# Nanobody designs against ThiS

The target was the thiamine biosynthesis protein ThiS from an unclassified Elusimicrobiota organism.

Target sequence: MKVKIILNGKPDEASERTTLSDLLAEKKIEVKKIACELNGTIVRRADYLKTQIKDGDQIEILQMIGGG

Starting nanobody, numbered sequentially along the chain: QVQLVESGGGVVQTGDSLMLSCTVSGHVDSSRPMGWFRQTPRKQREFVAAILGKGGSTIYGNSVKGRFTVSRDNAKNMVYLRMNSLKPEDTAVYFCAVIVGYGRNVNGPEGYDYWGQGTQVTVSS

Computed backbone of the complex, before any changes:
């Protein structure tokens, strides 16, 4: 089963039972220097593995590269 | 369509505190990332601080960490920068900015879509 999501403002899909960690890995996103919002709320990196992706989720990935 | 106006700048002494305000108007979601940058003549804009998401997570540049605090009042569409323990090196024009696009770098000026005109902060020795 697939669930429908919005990733960075664009429609996308994930398999049922996909975690945020799984989604980031599938998209080849380096997690070291990012901020991740799920439905407008920042998810801490420690919580990526236990955060399930649900149908209708809106996810935004922001970069935090540089800037001291 | 989106306008930002900074206020609160001025001339202060080393060690003083100052609070900058940024009023945001136009069609922008109040949960969008907001940032503060500063610039001296002949240098590129330096990242100062940002506030993210509804939860208000904050990020600071290394040169201001521990001295500056960014905060937001979503009901008033305002973002603040409280600057403590000011140094002459903090002298700059301070800009607020907002990200409306996606996949942006929060730490760099290239990630921000709309900018205020800036407010001058001058810290005397």
């Amino acid at each position: 089963m697939k669930v429908k999501i919005i990733l960075n403002g664009k429609p996308d899909e994930a398999s049922e039972r996909t975690t945020l960690s799984d989604l980031l890995a599938e998209k080849k996103i380096e997690v070291k220097k990012i901020a991740c919002e799920l439905n407008g709320t920042i998810v801490r990196r420690a919580d990526y593995l236990k955060t399930q992706i649900k149908d209708g989720d809106q996810i935004e990935i922001l970069q935090m590269i540089g800037g001291g | 369509q989106v306008q930002l106006v900074e206020s609160g700048g001025g001339v202060v002494q080393t060690g003083d505190s100052l609070m900058l305000s940024c009023t945001v108007s136009g069609h922008v979601d109040s949960s969008r990332p907001m940032g503060w940058f500063r610039q001296t003549p002949r240098k590129q804009r330096e990242f100062v601080a940002a506030i993210l998401g509804k939860g208000g997570s904050t990020i600071y540049g290394n040169s201001v960490k521990g001295r500056f605090t960014v905060s937001r009042d979503n009901a008033k569409n305002m973002v603040y920068l409280r600057m403590n323990s000011l140094k002459p090196e903090d002298t700059a024009v301070y800009f607020c900015a907002v990200i409306v696009g996606y996949g942006r770098n929060v730490n760099g000026p290239e990630g921000y879509d709309y900018w205020g005109q800036g407010t001058q902060v001058t810290v005397s020795s």

All structures and all shifts in binding described here were computed predictions, and none was checked by experiment.

## CDR1 and CDR3 at the target's L62 and N8–G9 loop

The first design made the swap P33->S in the nanobody's CDR1, where the proline had rested against the target's L62. It scored far below the starting sequence, which remained the baseline. No reliable bound structure emerged. Serine is polar and leaves the backbone freer than proline does, so the swap probably cost both a nonpolar contact and some of the loop's rigidity.

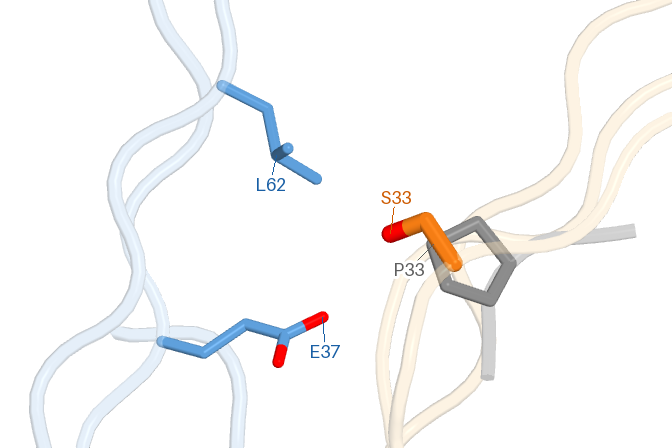
P33->S beside the target's E37 and L62, with the old side chain in gray, the new one in orange and target residues in blue. These views use one predicted model apiece and draw its polar contacts as dashes; a bond that most other predictions lack is treated as absent in the text.

G101->E + Y102->E changed adjacent residues in CDR3. The glycine had only grazed the target's E60, while the tyrosine had lain against N8, G9 and E60. Predicted affinity decreased sharply, and the complex could not be modelled with confidence. Placing two carboxylates near the acidic E60 may have caused repulsion, and the aromatic ring was gone as well. The effects of the two swaps could not be separated.

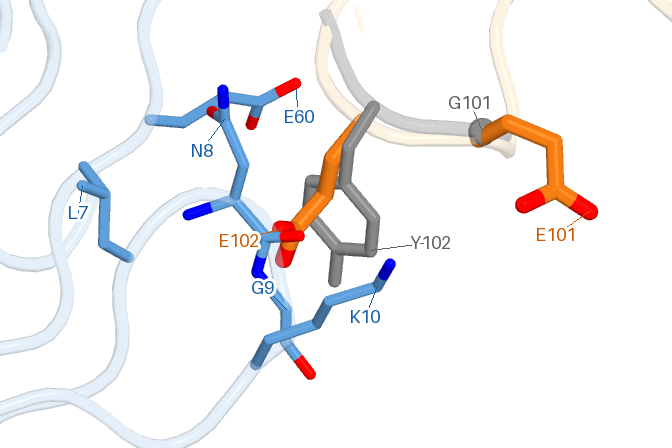
G101->E + Y102->E laid onto the baseline's pose, near the target's N8, G9, K10 and E60.

P33->F put an aromatic side chain in place of the proline that touched the target's L62. This design fell far below the baseline and had no dependable binding mode. Since a small polar residue and a large hydrophobic one had both scored poorly, nonpolar character alone seemed insufficient. The position probably depended on proline's compact shape or its constraint on the backbone.

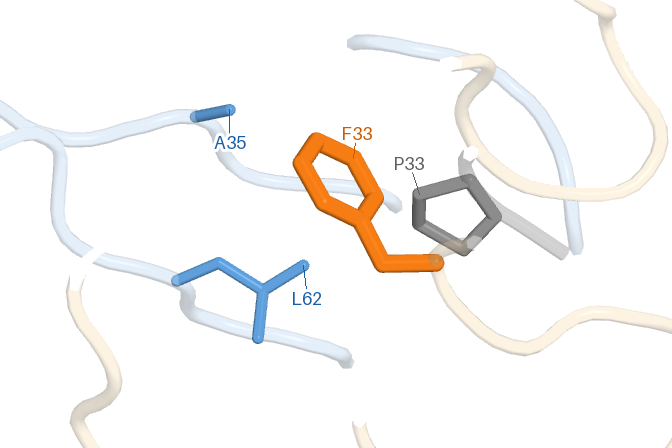
P33->F with the target's A35 and L62.

In I59->T + Y102->N, two binder residues became smaller and more polar: I59 in CDR2, which had contacted the target's M64, and Y102, which had covered N8, G9 and E60. The result was a large decrease in predicted affinity, with the nanobody's placement left uncertain. Each swap removed nonpolar surface from a different part of the interface, and either could have been responsible.

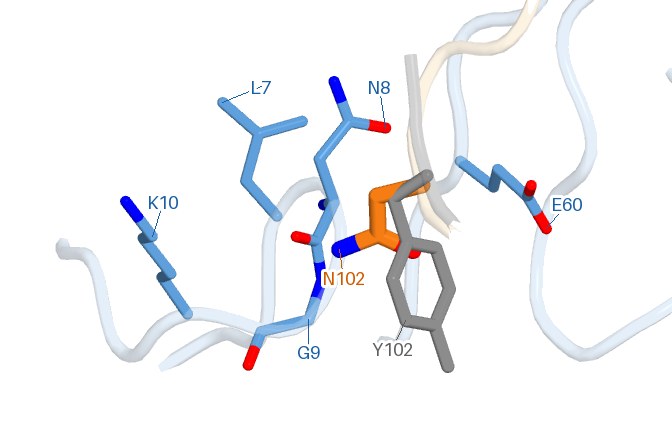
Y102->N from the two-swap design, laid onto the baseline's pose near the target's N8, G9, K10 and E60.

## The target's I42 and E60

L52->M altered a CDR2 leucine that sat against the target's I42. The design scored below the baseline. The methionine reached toward the target's E37, I42 and L62 but only brushed them. A flexible, unbranched side chain probably fitted the surface of I42 less snugly than the branched leucine had.

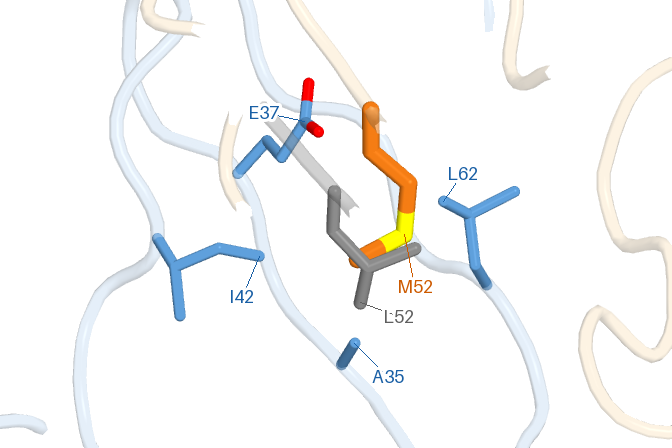
L52->M among the target's A35, E37, I42 and L62.

R32->H replaced the CDR1 arginine that formed a salt bridge with the target's E60. Predicted affinity decreased steeply, and no trustworthy pose was found. Histidine is shorter than arginine and mostly uncharged at neutral pH, so it was probably unable to maintain the ion pair.

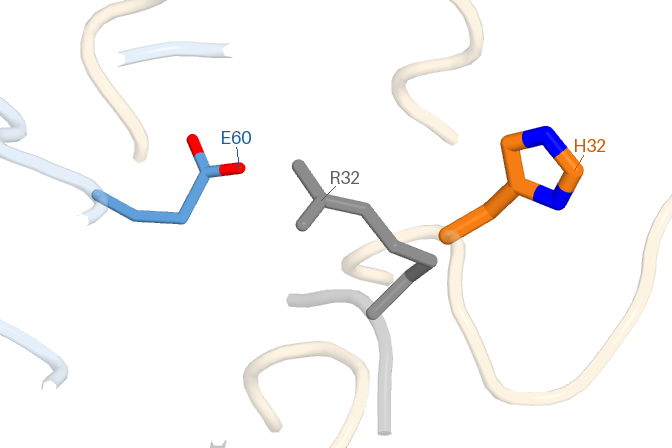
R32->H next to the target's E60.

## CDR3 and the target's C-terminal tail

S31->E + N107->S combined a swap in CDR1 with one in CDR3. The binder's S31 had made only glancing contact with the target's E37, while N107 had leaned on M64 and hydrogen-bonded to its backbone. The design scored level with the baseline and was not kept. E31 found no persistent partner, and S107 still touched M64 but lacked the hydrogen bond. That bond therefore seemed dispensable, although opposing effects of the two swaps could have cancelled.

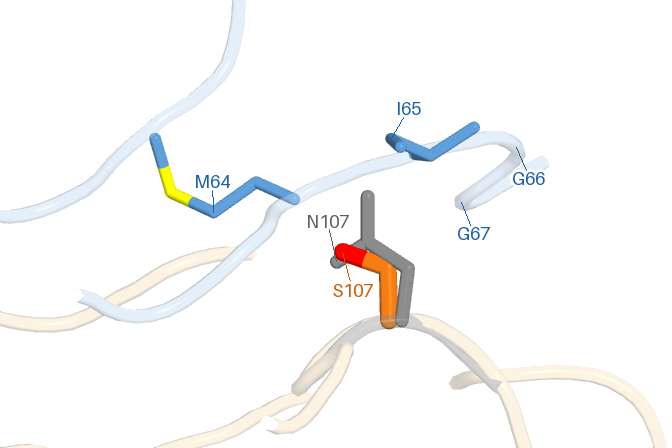
N107->S from the two-swap design, alongside the target's M64, I65, G66 and G67.

Y102->L changed only the tyrosine that lay across the target's N8, G9 and E60. It scored far below the baseline, with no well-defined complex. This isolated swap showed that the predictions were sensitive to position 102 itself, even when the replacement was hydrophobic. Glycine leaves the target's backbone exposed at G9, and a flat ring probably lay on that surface better than a branched aliphatic group could. Loss of the ring may also have been enough to explain the earlier glutamate and asparagine designs.

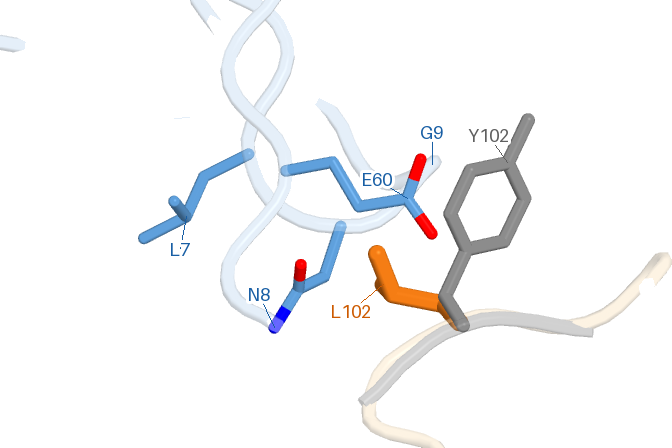
Y102->L laid onto the baseline's pose, with the target's L7, N8, G9 and E60.

R32->K + N107->I involved the arginine paired with the target's E60 and the asparagine bonded to the backbone of M64. Predicted affinity was essentially unchanged, so the starting sequence stayed the baseline. K32 preserved the salt bridge, consistent with a need for a long, positively charged side chain there. I107 gave up the hydrogen bond but spread across the target's M64, I65 and G66. Whether each swap was neutral or one offset the other remained open.

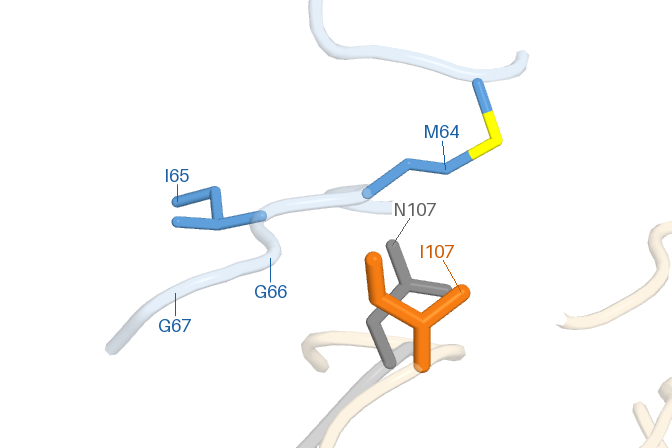
N107->I from the two-swap design, with the target's M64, I65, G66 and G67.

Y102->L + N107->R again exchanged the tyrosine at the target's N8–G9 loop, this time together with the asparagine at M64. The design came in far below the baseline and could not be placed reliably on the target. Y102->L had done the same alone, so little could be learned about arginine at 107, except that it did not compensate.

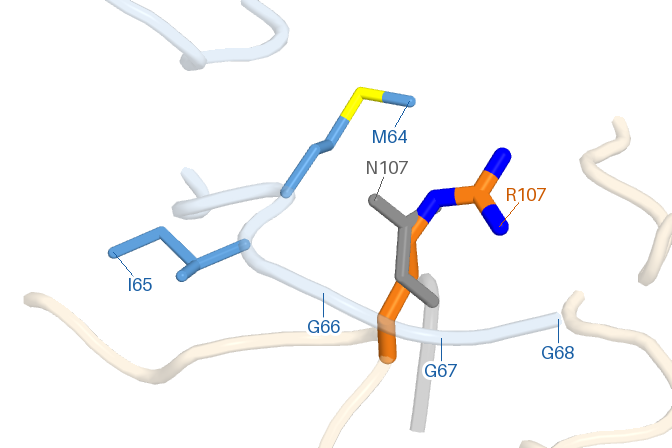
N107->R from the two-swap design, near the target's tail from M64 to G68.

N107->V was a single swap of the asparagine that touched the target's M64 and hydrogen-bonded to its backbone. Predicted affinity increased, and this design became the baseline. The valine made no such bond, but it nestled against the target's M64, I65 and G67. This stretch of methionine, isoleucine and glycines is largely nonpolar, and covering it was probably worth more than a hydrogen bond that had to compete with water.

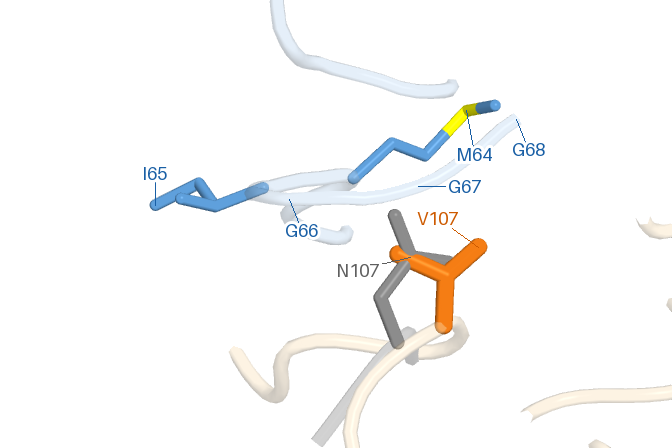
N107->V beside the target's tail from M64 to G68.

N105->V made the same substitution two positions earlier in CDR3, on the baseline now carrying V107. The binder's N105 had contacted the target's Q63 and I65 and formed a hydrogen bond to the I65 backbone. The design scored far below the baseline. V105 retained only the contact with Q63, and V107 lost touch with G67. This asparagine probably held the target's tail in position for the neighbouring contacts, a job that valine's side chain could not do without a polar group.

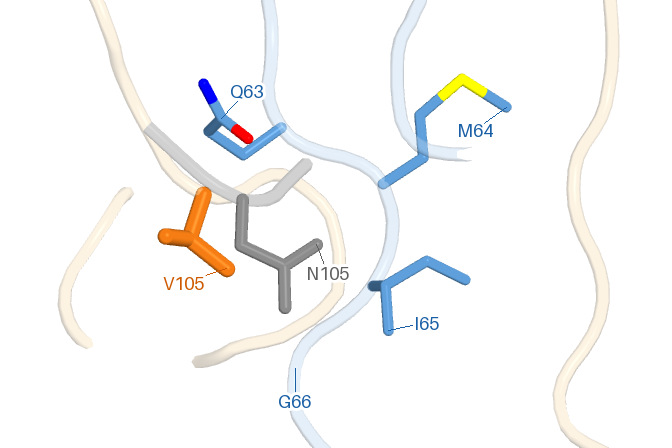
N105->V with the target's Q63, M64, I65 and G66.

V106->I added one carbon to a binder residue that, in the baseline, lay against the target's M64 and shared a backbone-to-backbone hydrogen bond with Q63. There was no appreciable change in predicted affinity, and the swap was set aside. I106 kept both interactions and also reached the target's L62. The site apparently had room for the larger side chain, but the added contact brought no clear benefit by itself.

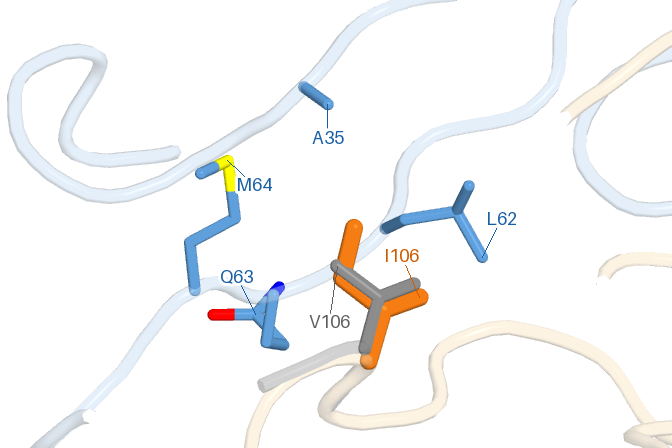
V106->I near the target's A35, L62, Q63 and M64.

V107->I lengthened the valine that rested on the target's M64, I65 and G67. The design scored on a par with the baseline, so valine was retained. I107 still covered M64 and I65, and it touched G66 in place of G67. Either beta-branched hydrophobic residue seemed to suit the tail. In hindsight, R32->K may have masked a gain from I107 in the earlier pair, though lysine was never tested alone.

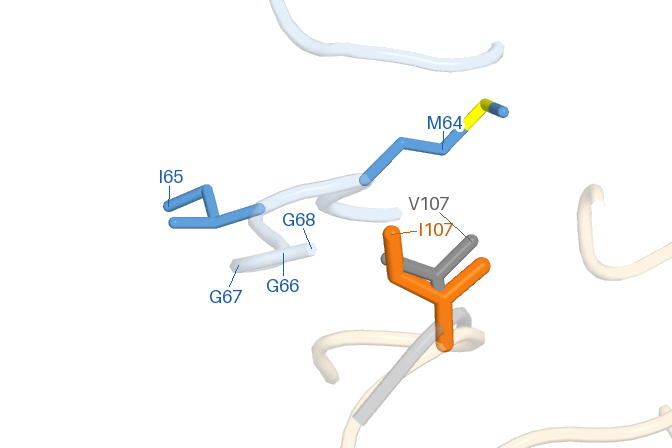
V107->I alongside the target's tail from M64 to G68.

## The hydrophobic surface around the target's I42 and L62

L52->I + V106->I paired swaps in CDR2 and CDR3. In the baseline, the binder's L52 had contacted the target's I42 and L62, while V106 had touched M64 and bonded to the Q63 backbone. This design scored above the baseline and replaced it, with both swaps carried forward. I52 sat against I42 without reaching L62, and I106 contacted L62 and M64 while keeping its backbone bond. Because V106->I alone had been neutral, the gain probably came from L52->I or from the combination. The contacts did not settle why, although the two isoleucines may have shared the hydrophobic surface more neatly.

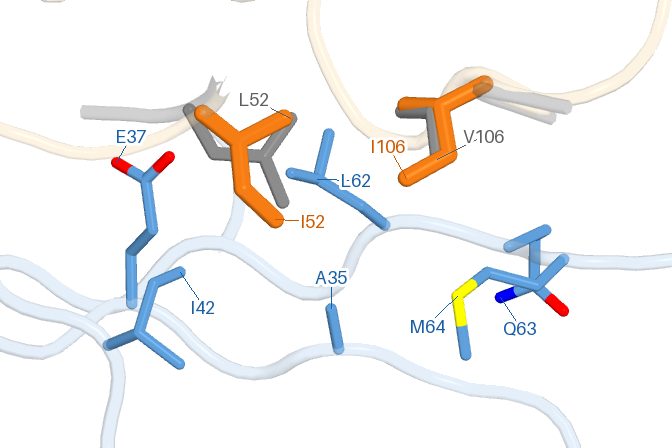
L52->I + V106->I with the target's I42, L62, Q63 and M64.

S57->V replaced a CDR2 serine that, in this baseline, made only faint contact with the target's I42. The swap increased predicted affinity and was kept. V57 settled against I42, which I52 also touched. Valine's methyl groups probably covered that hydrophobic side chain better than the serine hydroxyl had.

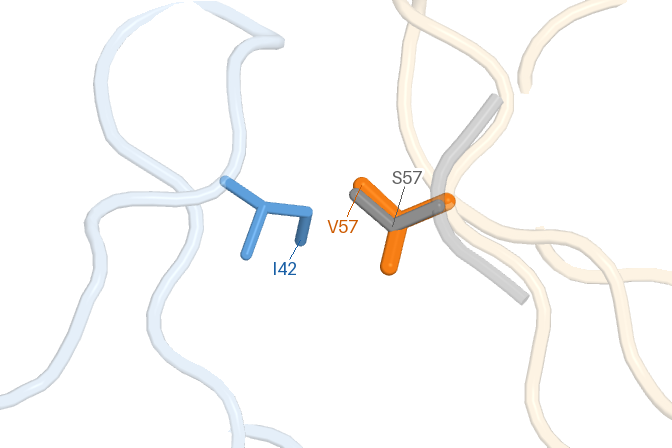
S57->V next to the target's I42.

## The resulting complex

The best design overall carried L52->I + S57->V + V106->I + N107->V. It scored far above the starting nanobody, although its interface was modelled with only moderate confidence.

Final sequence: QVQLVESGGGVVQTGDSLMLSCTVSGHVDSSRPMGWFRQTPRKQREFVAAIIGKGGVTIYGNSVKGRFTVSRDNAKNMVYLRMNSLKPEDTAVYFCAVIVGYGRNIVGPEGYDYWGQGTQVTVSS

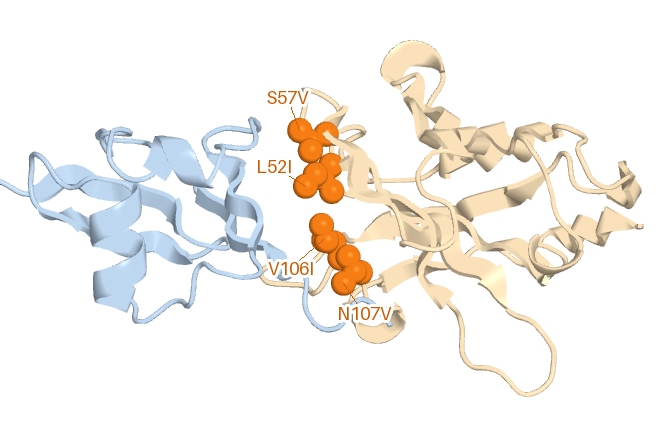
The whole final complex, with the target in pale blue, the nanobody in pale orange and the side chains that differ from the start as orange spheres.

## What the target wanted from a binder

The predictions favored keeping a set of specific anchors on the binder: a long cationic side chain at 32 for the target's E60, proline at 33 against L62, tyrosine at 102 over N8, G9 and E60, and asparagine at 105 for the I65 backbone. Backbone hydrogen bonds from binder positions 104 and 106 to the target's Q63, and from 54 to G40, persisted in the final model, as did the contact between the binder's I59 and the target's M64.

Around those anchors, the predictions favored beta-branched hydrophobic residues on the target's nonpolar surfaces. These were valine at 57 and probably isoleucine at 52 against I42, and valine or isoleucine at 107 along M64 and I65. Isoleucine at 106 was tolerated alone and was part of a gain when paired with I52.

The swaps to avoid, according to the predictions, were histidine at 32, serine or phenylalanine at 33, methionine at 52, loss of the aromatic ring at 102 and valine at 105. Added hydrophobicity appeared to help where it covered nonpolar target surface, provided it did not displace a shape or a polar interaction on which the modelled pose depended.